Q: The target is a PpiC domain-containing protein from an unclassified Nocardioides: MGTVSMLALSGCGSDLGPDVHPGAAAVVGDHEISIDQVDARAREFCDFNLESLHAQKLEVPMALARSAAIEDLATEQVAEQYAEAHDLDLSEAKATLLPVLRKQAEDALNPKDAGAPPASEESIDEYVDLSLKPTASVIYLAAGMDTGLPAGQKALDRGRSVVQAWGQELEITTDPRFTGDSGQLSVAVSDLTAEALKFANGKSEGKAYLASLPDSQKCG

The starting design is an 87-residue minibinder: MIKLFKKVEKMIKEMLENGSDDPEEIEEIKELLIELLEQMAKYFKDNGLGDFEAIIQAMIVKASDENDINEFYKQIKYVKYLLEIFL

Folding the sequences together gives this model.
């Protein structure tokens, strides 16, 4: 009993990963995104944004946080697999663009009229990793394909087109809890439970949906 | 999206500057703000930026039950900030 949980915590490789926890949320090519990864990423989103959500009096259903997490993880994975399959060396693009992304994160965490102390280096790194990493993966890919392409909307648009097309080539599959009634998903689209869709589309009905959830199913 | 943002921002700032509390104008601003937020949510969803989509969806829910122009102004400032980062 205890050895299984210890090995899961240690990350001891494939012997305990998919075989012990067979519930994959998505498969991107030959890479599994586990339900545990999605839950962990959704929890990280909640922990990271909790103070901001409280300050704005906002609440996010955990089902929506999980749907966002799977979309982010799948986007990152498709971008990585495309670069690998095409032998793209992204090290120069990352070196050039990471400082730009860190500046964006710093500006996000230190709005000029907030009066709060400057965000720590750890918070800036976490913002890049949680909130900007899907976008960064796409921009790095575009810049690796065209070294003269500056960061910005054109790089984002080109990288997105590549990621979307490659995701279709990879035959991405998802657990039905993260896809709509067809169980199919492209990288650019995730499905939500019927209840989370009510929130995402509901405006006033979204407030009633939030009120119906126990505190353990809300972030904020 | 940029044009709608500029329109909503201008309407909010003028209402605040003039000290107006016209309920019909507040409702018009609310409708336009929610339309803007919906465009942003779609943009983030379509581009795999689900964390930002989730936050925007929460903003839509809050705005739908809000009548205080100062709260709309806080949201439009956050929107401006996101637009500067991503657009």
């Amino acid at each position: 009993m205890g050895t299984v949980s210890m090995l899961a915590l240690s990350g001891c490789g494939s012997d305990l990963g998919p075989d012990v926890h067979p519930g994959a949320a998505a498969v991107v090519g030959d890479h599994e995104i586990s339900i545990d990864q999605v839950d962990a990423r959704a929890r990280e989103f909640c922990d990271f944004n909790l103070e901001s959500l409280h300050a704005q009096k906002l609440e996010v259903p955990m089902a929506l946080a999980r749907s966002a997490a799977i979309e982010d993880l799948a986007t990152e994975q498709v971008a990585e697999q495309y670069a690998e399959a095409h032998d793209l060396d992204l090290s120069e693009a990352k070196a050039t663009l990471l400082p730009v992304l860190r500046k964006q994160a710093e500006d996000a965490l230190n709005p000029k009229d907030a009066g709060a102390p400057p965000a720590s280096e750890e918070s800036i790194d976490e913002y890049v990793d949680l909130s900007l990493k899907p976008t960064a993966s796409v921009i790095y890919l575009a810049a690796g394909m065209d070294t003269g392409l500056p960061a910005g909307q054109k790089a984002l648009d080109r990288g997105r087109s590549v990621v979307q097309a490659w995701g279709q080539e990879l035959e991405i599959t998802t657990d039905p809890r993260f896809t709509g009634d067809s169980g199919q998903l492209s990288v650019a689209v995730s499905d939500l439970t019927a209840e989370a869709l009510k929130f995402a589309n509901g405006k006033s009905e979204g407030k009633a949906y939030l009120a119906s959830l126990p505190d353990s199913q809300k972030c904020g | 999206m940029i044009k709608l943002f500029k329109k909503v921002e201008k309407m909010i700032k003028e209402m605040l500057e003039n000290g107006s509390d016209d309920p019909e104008e507040i409702e018009e601003i609310k409708e336009l703000l929610i339309e803007l937020l919906e465009q942003m949510a779609k943009y983030f969803k379509d581009n795999g930026l689900g964390d930002f989509e989730a936050i925007i969806q929460a903003m839509i829910v809050k705005a739908s039950d809000e009548n205080d122009i100062n709260e709309f102004y806080k949201q439009i400032k956050y929107v401006k900030y996101l637009l500067e980062i991503f657009l």

Where do they meet?

A: Binder helix 3 lies across target F45, L58, L64 and F199, with target E71 and D72 near its beginning and K203 and K207 near its end. Binder helix 2 reaches target R160 and K203, while helix 4 meets target Q104, A108 and L132. All structures and binding effects here are computed, not measured.

Q: Is the A58E/V61A mutant better, worse or the same as our starting baseline?

A: Far worse, by prediction. In helix 3, binder A58 rests against target L58, and binder V61 against target F199, G206 and K207. The mutant has no reliable pose. Adding charge beside a leucine and trimming a hydrophobic contact could both hurt, but their effects cannot be separated.

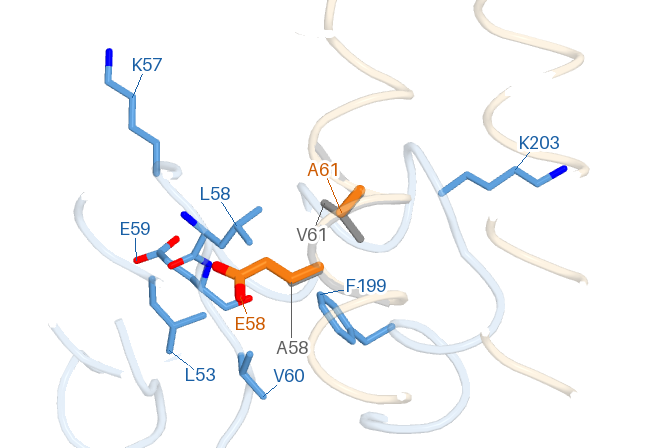
A58E/V61A is overlaid on the earlier pose near target L58, V60 and F199, with old side chains gray, new ones orange and target residues blue. The close-ups each come from a single predicted structure, whose polar contacts are dashed; the text goes by what most predictions agree on, which may be fewer bonds.

Q: Does D65S hold on to the target more tightly?

A: Seemingly not; its predicted grip loosens. Binder D65, in helix 3, lies against target K207 and forms a salt bridge with it. With serine, the binder's placement becomes uncertain, perhaps because a short, neutral side chain cannot replace that pairing.

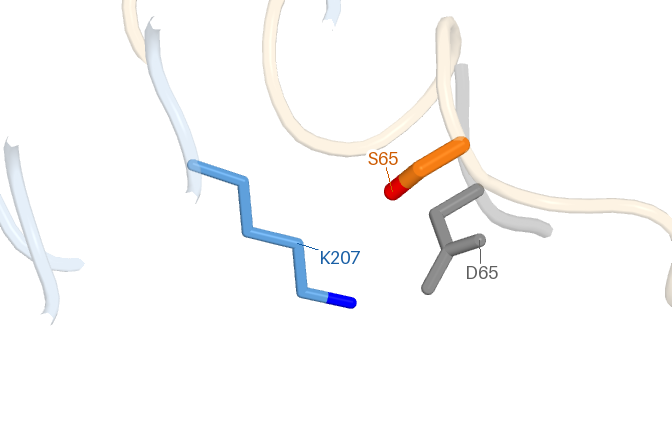
D65S is shown beside target K207.

Q: True or false: Y43R/A58G would outperform the baseline.

A: False; it is predicted to underperform badly. Binder Y43, in helix 2, only grazes target Q153, while binder A58 touches target L58. No dependable pose emerges afterward. Glycine removes a methyl group and tends to destabilize helices, though the arginine may share the blame.

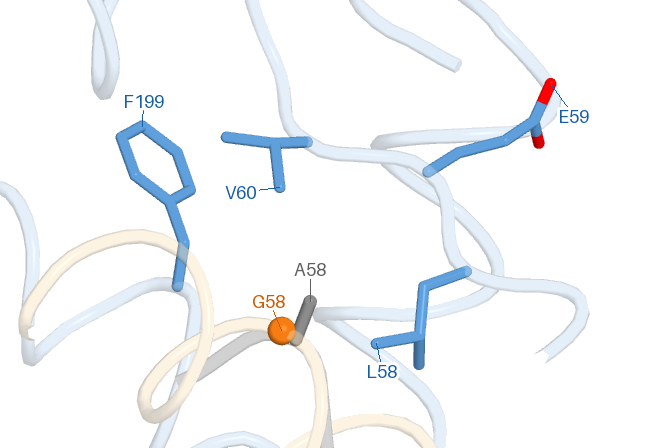
A58G is shown near target L58, V60 and F199.

Q: Is this a worse binder after E38N?

A: No, it is expected to bind about the same, so the baseline stays. Binder E38, in helix 2, forms a salt bridge with target K203, whereas asparagine finds no lasting contact. Binder S64 also loses touch with that lysine, while binder K62 gains a hydrogen bond to the backbone of target Q56. The bridge seems dispensable, or its loss is offset.

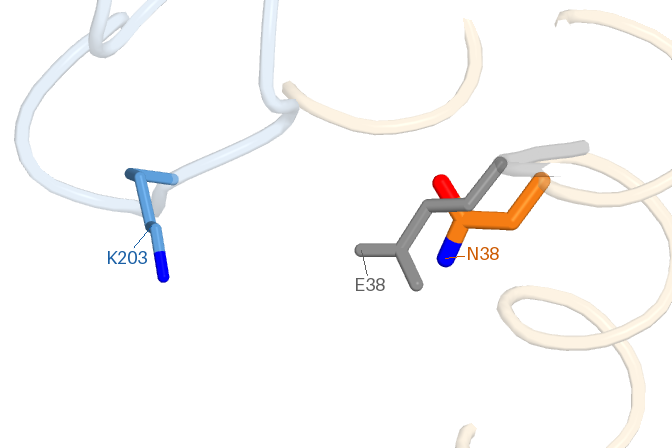
E38N is shown beside target K203.

Q: Would you classify D65F/Y81L as affinity-enhancing, affinity-reducing or neutral?

A: Strongly affinity-reducing, as modelled. Phenylalanine cannot keep binder D65's salt bridge to target K207. In helix 4, binder Y81 lies against target D107 and A108 and hydrogen-bonds to the latter's backbone, which a leucine side chain cannot do. Either loss could matter, and the mutant cannot be placed reliably.

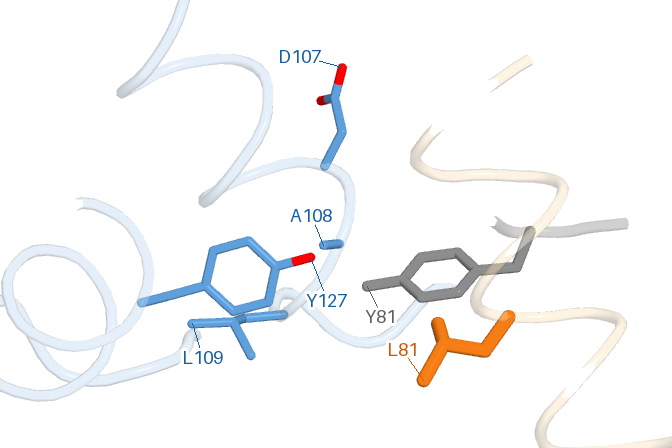
Y81L is shown near target D107, A108 and Y127.

Q: How does Q57Y compare with the baseline: better, worse or the same?

A: Better, by prediction, and it becomes the baseline. Binder Q57, in helix 3, contacts target F199 and A200. Tyrosine keeps both and also reaches target L64 as the pose shifts. Its broad aromatic ring probably suits this hydrophobic patch better than a polar amide does.

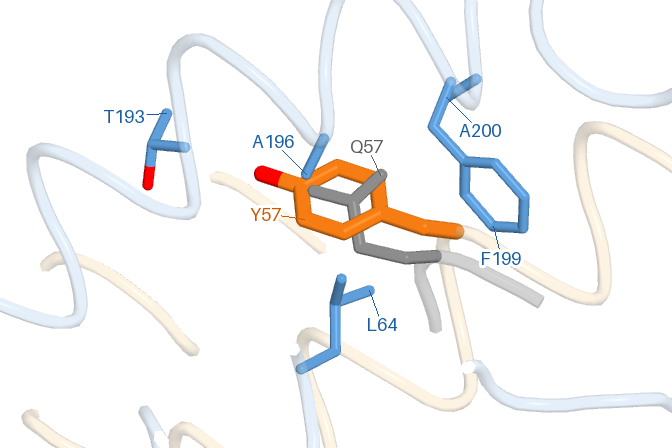
Q57Y is shown among target L64, F199 and A200.

Q: Does adding E53D tighten the hold?

A: Seemingly not; the modelled hold weakens. Binder E53, in helix 3, now only brushes target T193, and the shorter aspartate makes no persistent contact. Elsewhere, binder E71 loses its salt bridge to target K57, although binder K74 also escapes that lysine's like charge. The local contacts do not readily explain the decline.

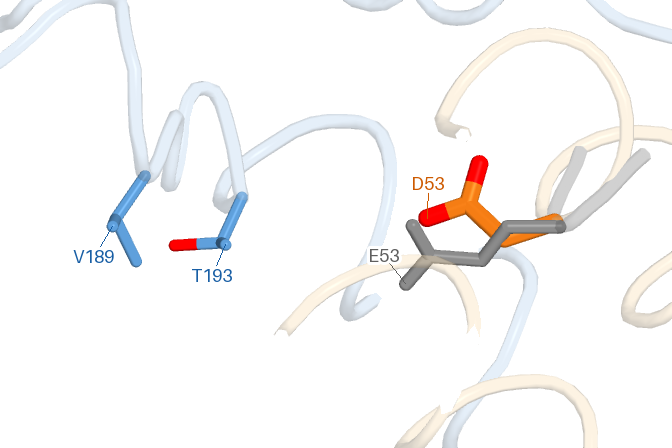
E53D is shown near target V189 and T193.

Q: True or false: M59E/E71F would beat the baseline.

A: False; its computed binding falls far short, with no trustworthy pose. In the baseline, binder M59 in helix 3 leans on target L58, and binder E71 in helix 4 pairs with target K57. The mutations put a charge beside the leucine and remove one beside the lysine, both plausible mismatches.

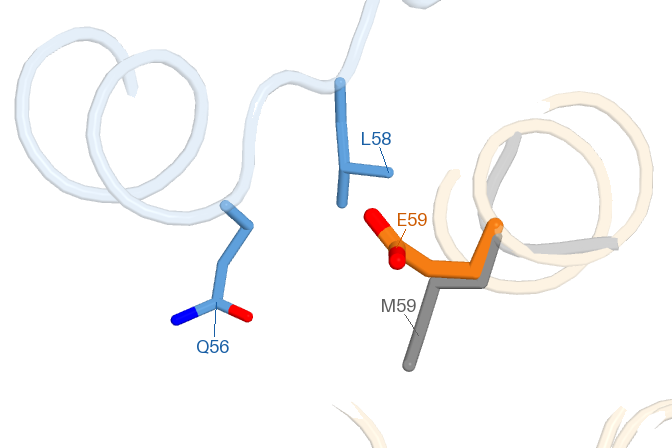
M59E is overlaid on the earlier pose near target Q56 and L58.

Q: Does L49I/I60L make it a worse binder?

A: Yes, it is predicted to bind far worse. Binder L49, in a loop, skims target S131 and T135, and binder I60, in helix 3, has no stable target contact. Yet the mutant has no convincing pose. Such sparse contacts do not explain this; the altered branching might disturb the binder's own packing.

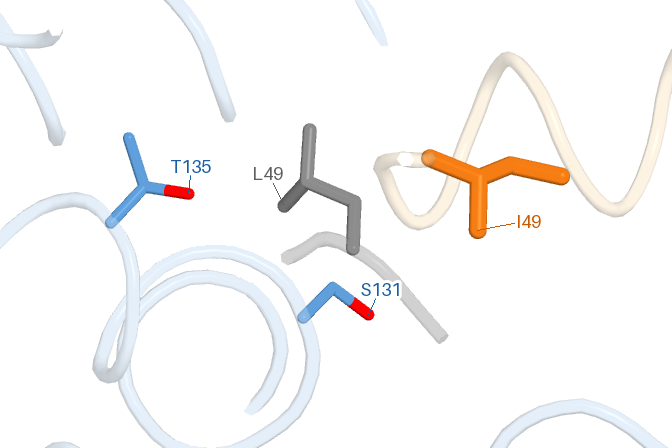
L49I is overlaid on the earlier pose near target S131 and T135.

Q: Is Y57L/I60Y affinity-enhancing, affinity-reducing or neutral?

A: Affinity-reducing, by prediction. Binder Y57 covers target L64, F199 and A200, whereas leucine merely grazes target L192. The new binder Y60 only brushes target A200. Lost coverage of the patch is a likely cause, though neither mutation is isolated.

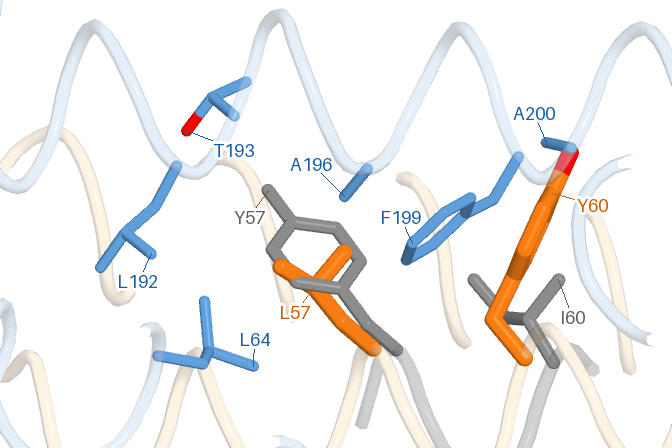
Y57L/I60Y is shown near target L64, L192, F199 and A200.

Q: Is S64G/Y78F better, worse or the same?

A: About the same in predicted binding, so it is not kept. Binder S64, in helix 3, rests on target K203, which glycine hardly reaches. In helix 4, either ring at binder position 78 contacts target Q56. Binder F52 and Y81 gain contacts with target Y127 and P111, respectively, while binder K62 and E71 lose theirs with target K57. These changes may cancel.

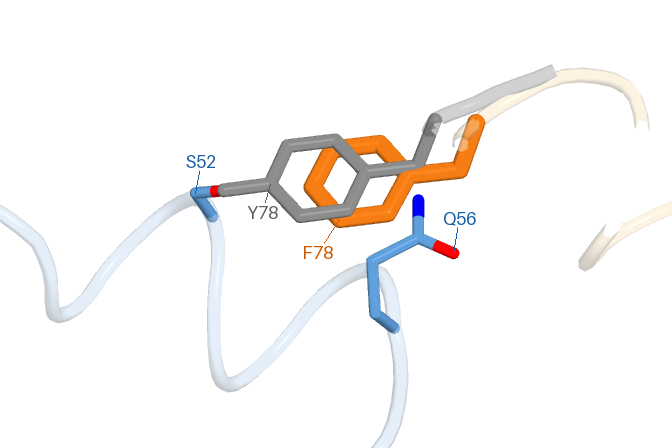
Y78F is shown beside target S52 and Q56.

Q: Does V61D grip the target more tightly?

A: Seemingly not; its predicted grip loosens sharply. Binder V61 nestles against target F199, G206 and K207, and aspartate leaves no reliable pose. Despite the nearby lysine, this spot appears to need a nonpolar side chain, probably because burying a carboxylate is costly.

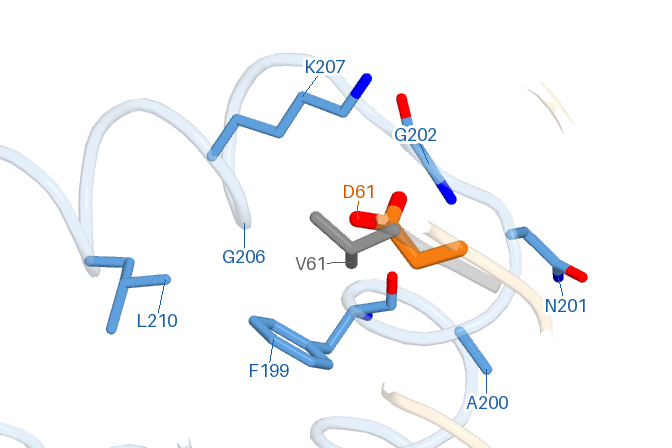
V61D is shown among target F199, G206, K207 and L210.

Q: True or false: Y57E/I85T would outperform the baseline.

A: False; it is expected to underperform. Glutamate at binder position 57 still touches target L64, F199 and A200, but charge probably suits them poorly. In helix 4, threonine keeps binder I85's packing and backbone hydrogen bond with target Q104 but loses target A108. Either mutation could be responsible.

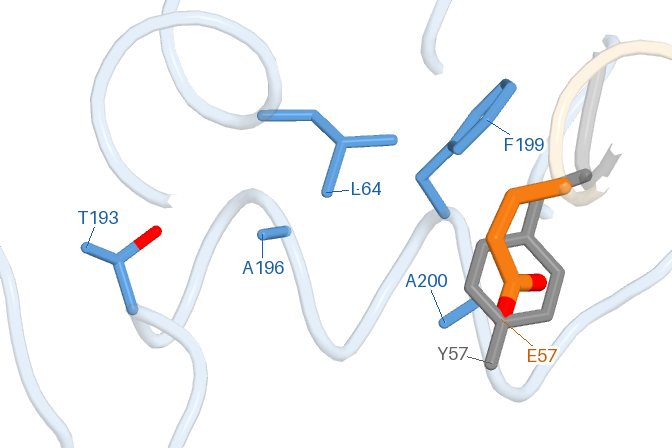
Y57E is shown among target L64, F199 and A200.

Q: Is the binder worse after G50S/A54V?

A: No, it is predicted to bind better, and both helix 3 mutations join Q57Y in the baseline. Binder G50 scarcely reaches target A68; serine sits against it and hydrogen-bonds to target D72. Valine keeps binder A54's contact with target L64 and adds target V60. The backbones of binder N47 and G48 also gain hydrogen bonds to target T135, and binder F52 meets target Y127. Slightly larger side chains seem to fill spare room, though neither earns the credit alone.

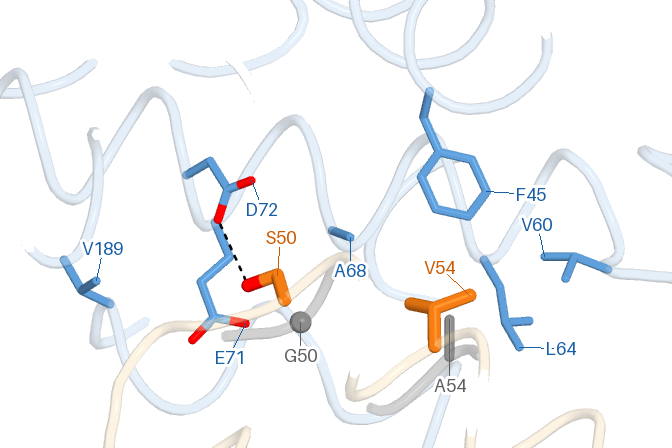
G50S/A54V is shown near target V60, L64, A68 and D72.

Q: How would you classify the effect of F52N/E71M on affinity?

A: Strongly affinity-reducing, as computed. Binder F52, in helix 3, lies against target Y127 and S131, while binder E71 forms a salt bridge with target K57. The mutant gives up both the ring and the charge, and its pose is uncertain. Either loss may contribute.

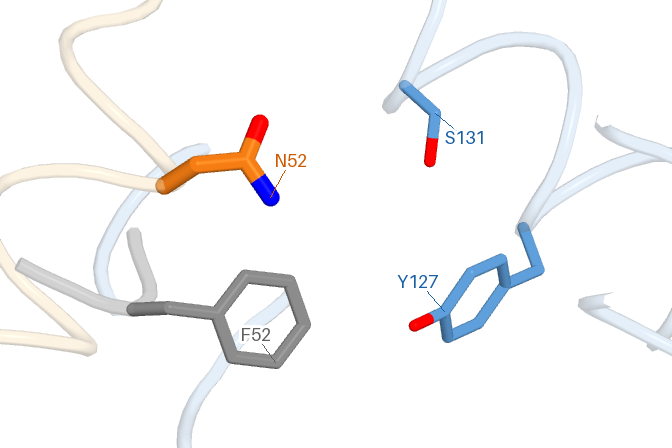
F52N is shown beside target Y127 and S131.

Q: Is Y81M/I85L better, worse or the same as the baseline?

A: Better, by prediction, and both helix 4 mutations are kept. Binder Y81 hydrogen-bonds to the backbone of target A108 and touches target P111; methionine simply rests on that alanine. Binder I85 also contacts target A108, and leucine extends this to target Q104, Y127 and L132. The binder's backbone loses hydrogen bonds from D46 to target R160 and from N47 and G48 to target T135. The pair's broader nonpolar packing may outweigh those losses.

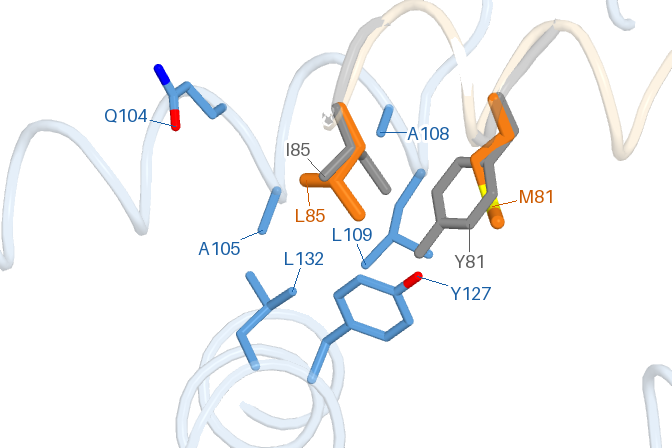
Y81M/I85L is shown near target Q104, A108, Y127 and L132, with the old binder overlaid on the new pose.

Q: Which design is best overall?

A: The one carrying G50S/A54V/Q57Y/Y81M/I85L, predicted to bind far better than the start: MIKLFKKVEKMIKEMLENGSDDPEEIEEIKELLIELLEQMAKYFKDNGLSDFEVIIYAMIVKASDENDINEFYKQIKYVKMLLELFL

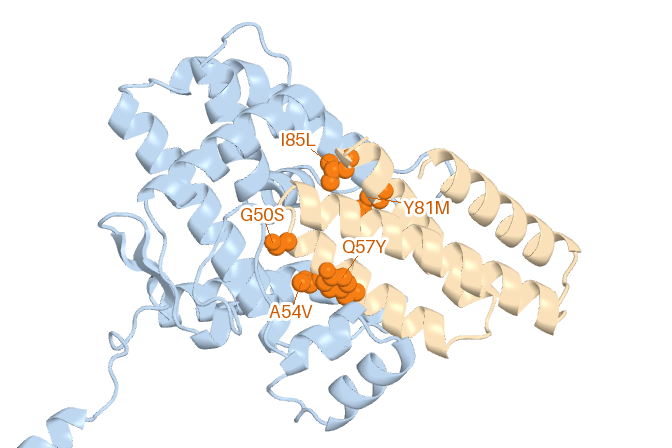
The final complex shows the target in pale blue and the binder in pale orange, with side chains that differ from the start as orange spheres.

Q: What does this target want from a binder?

A: The predictions favor a hydrophobic face on binder helix 3: an aromatic ring at 57 against target F199 and A200, and a nonpolar residue such as valine at 61. They also favor an acid at binder position 65 facing target K207. Single mutations support each of these, whereas the salt bridge from binder E38 appears optional.

Paired mutations give less certain guidance. They favor serine at binder position 50 near target A68, with valine at 54 against target V60 and L64, although the serine's hydrogen bond is absent from the final complex. On helix 4, they favor methionine at 81 with leucine at 85, together covering target A108, Y127 and L132. They also suggest keeping the binder's aromatic F52, small A58, hydrophobic M59 and acidic E71.

The predictions argue against charge on the hydrophobic face, most clearly at binder position 61 and possibly at 57, 58 and 59. They also warn against assuming that conservative swaps are safe: E53D and L49I/I60L both lower predicted binding from positions that hardly touched the target.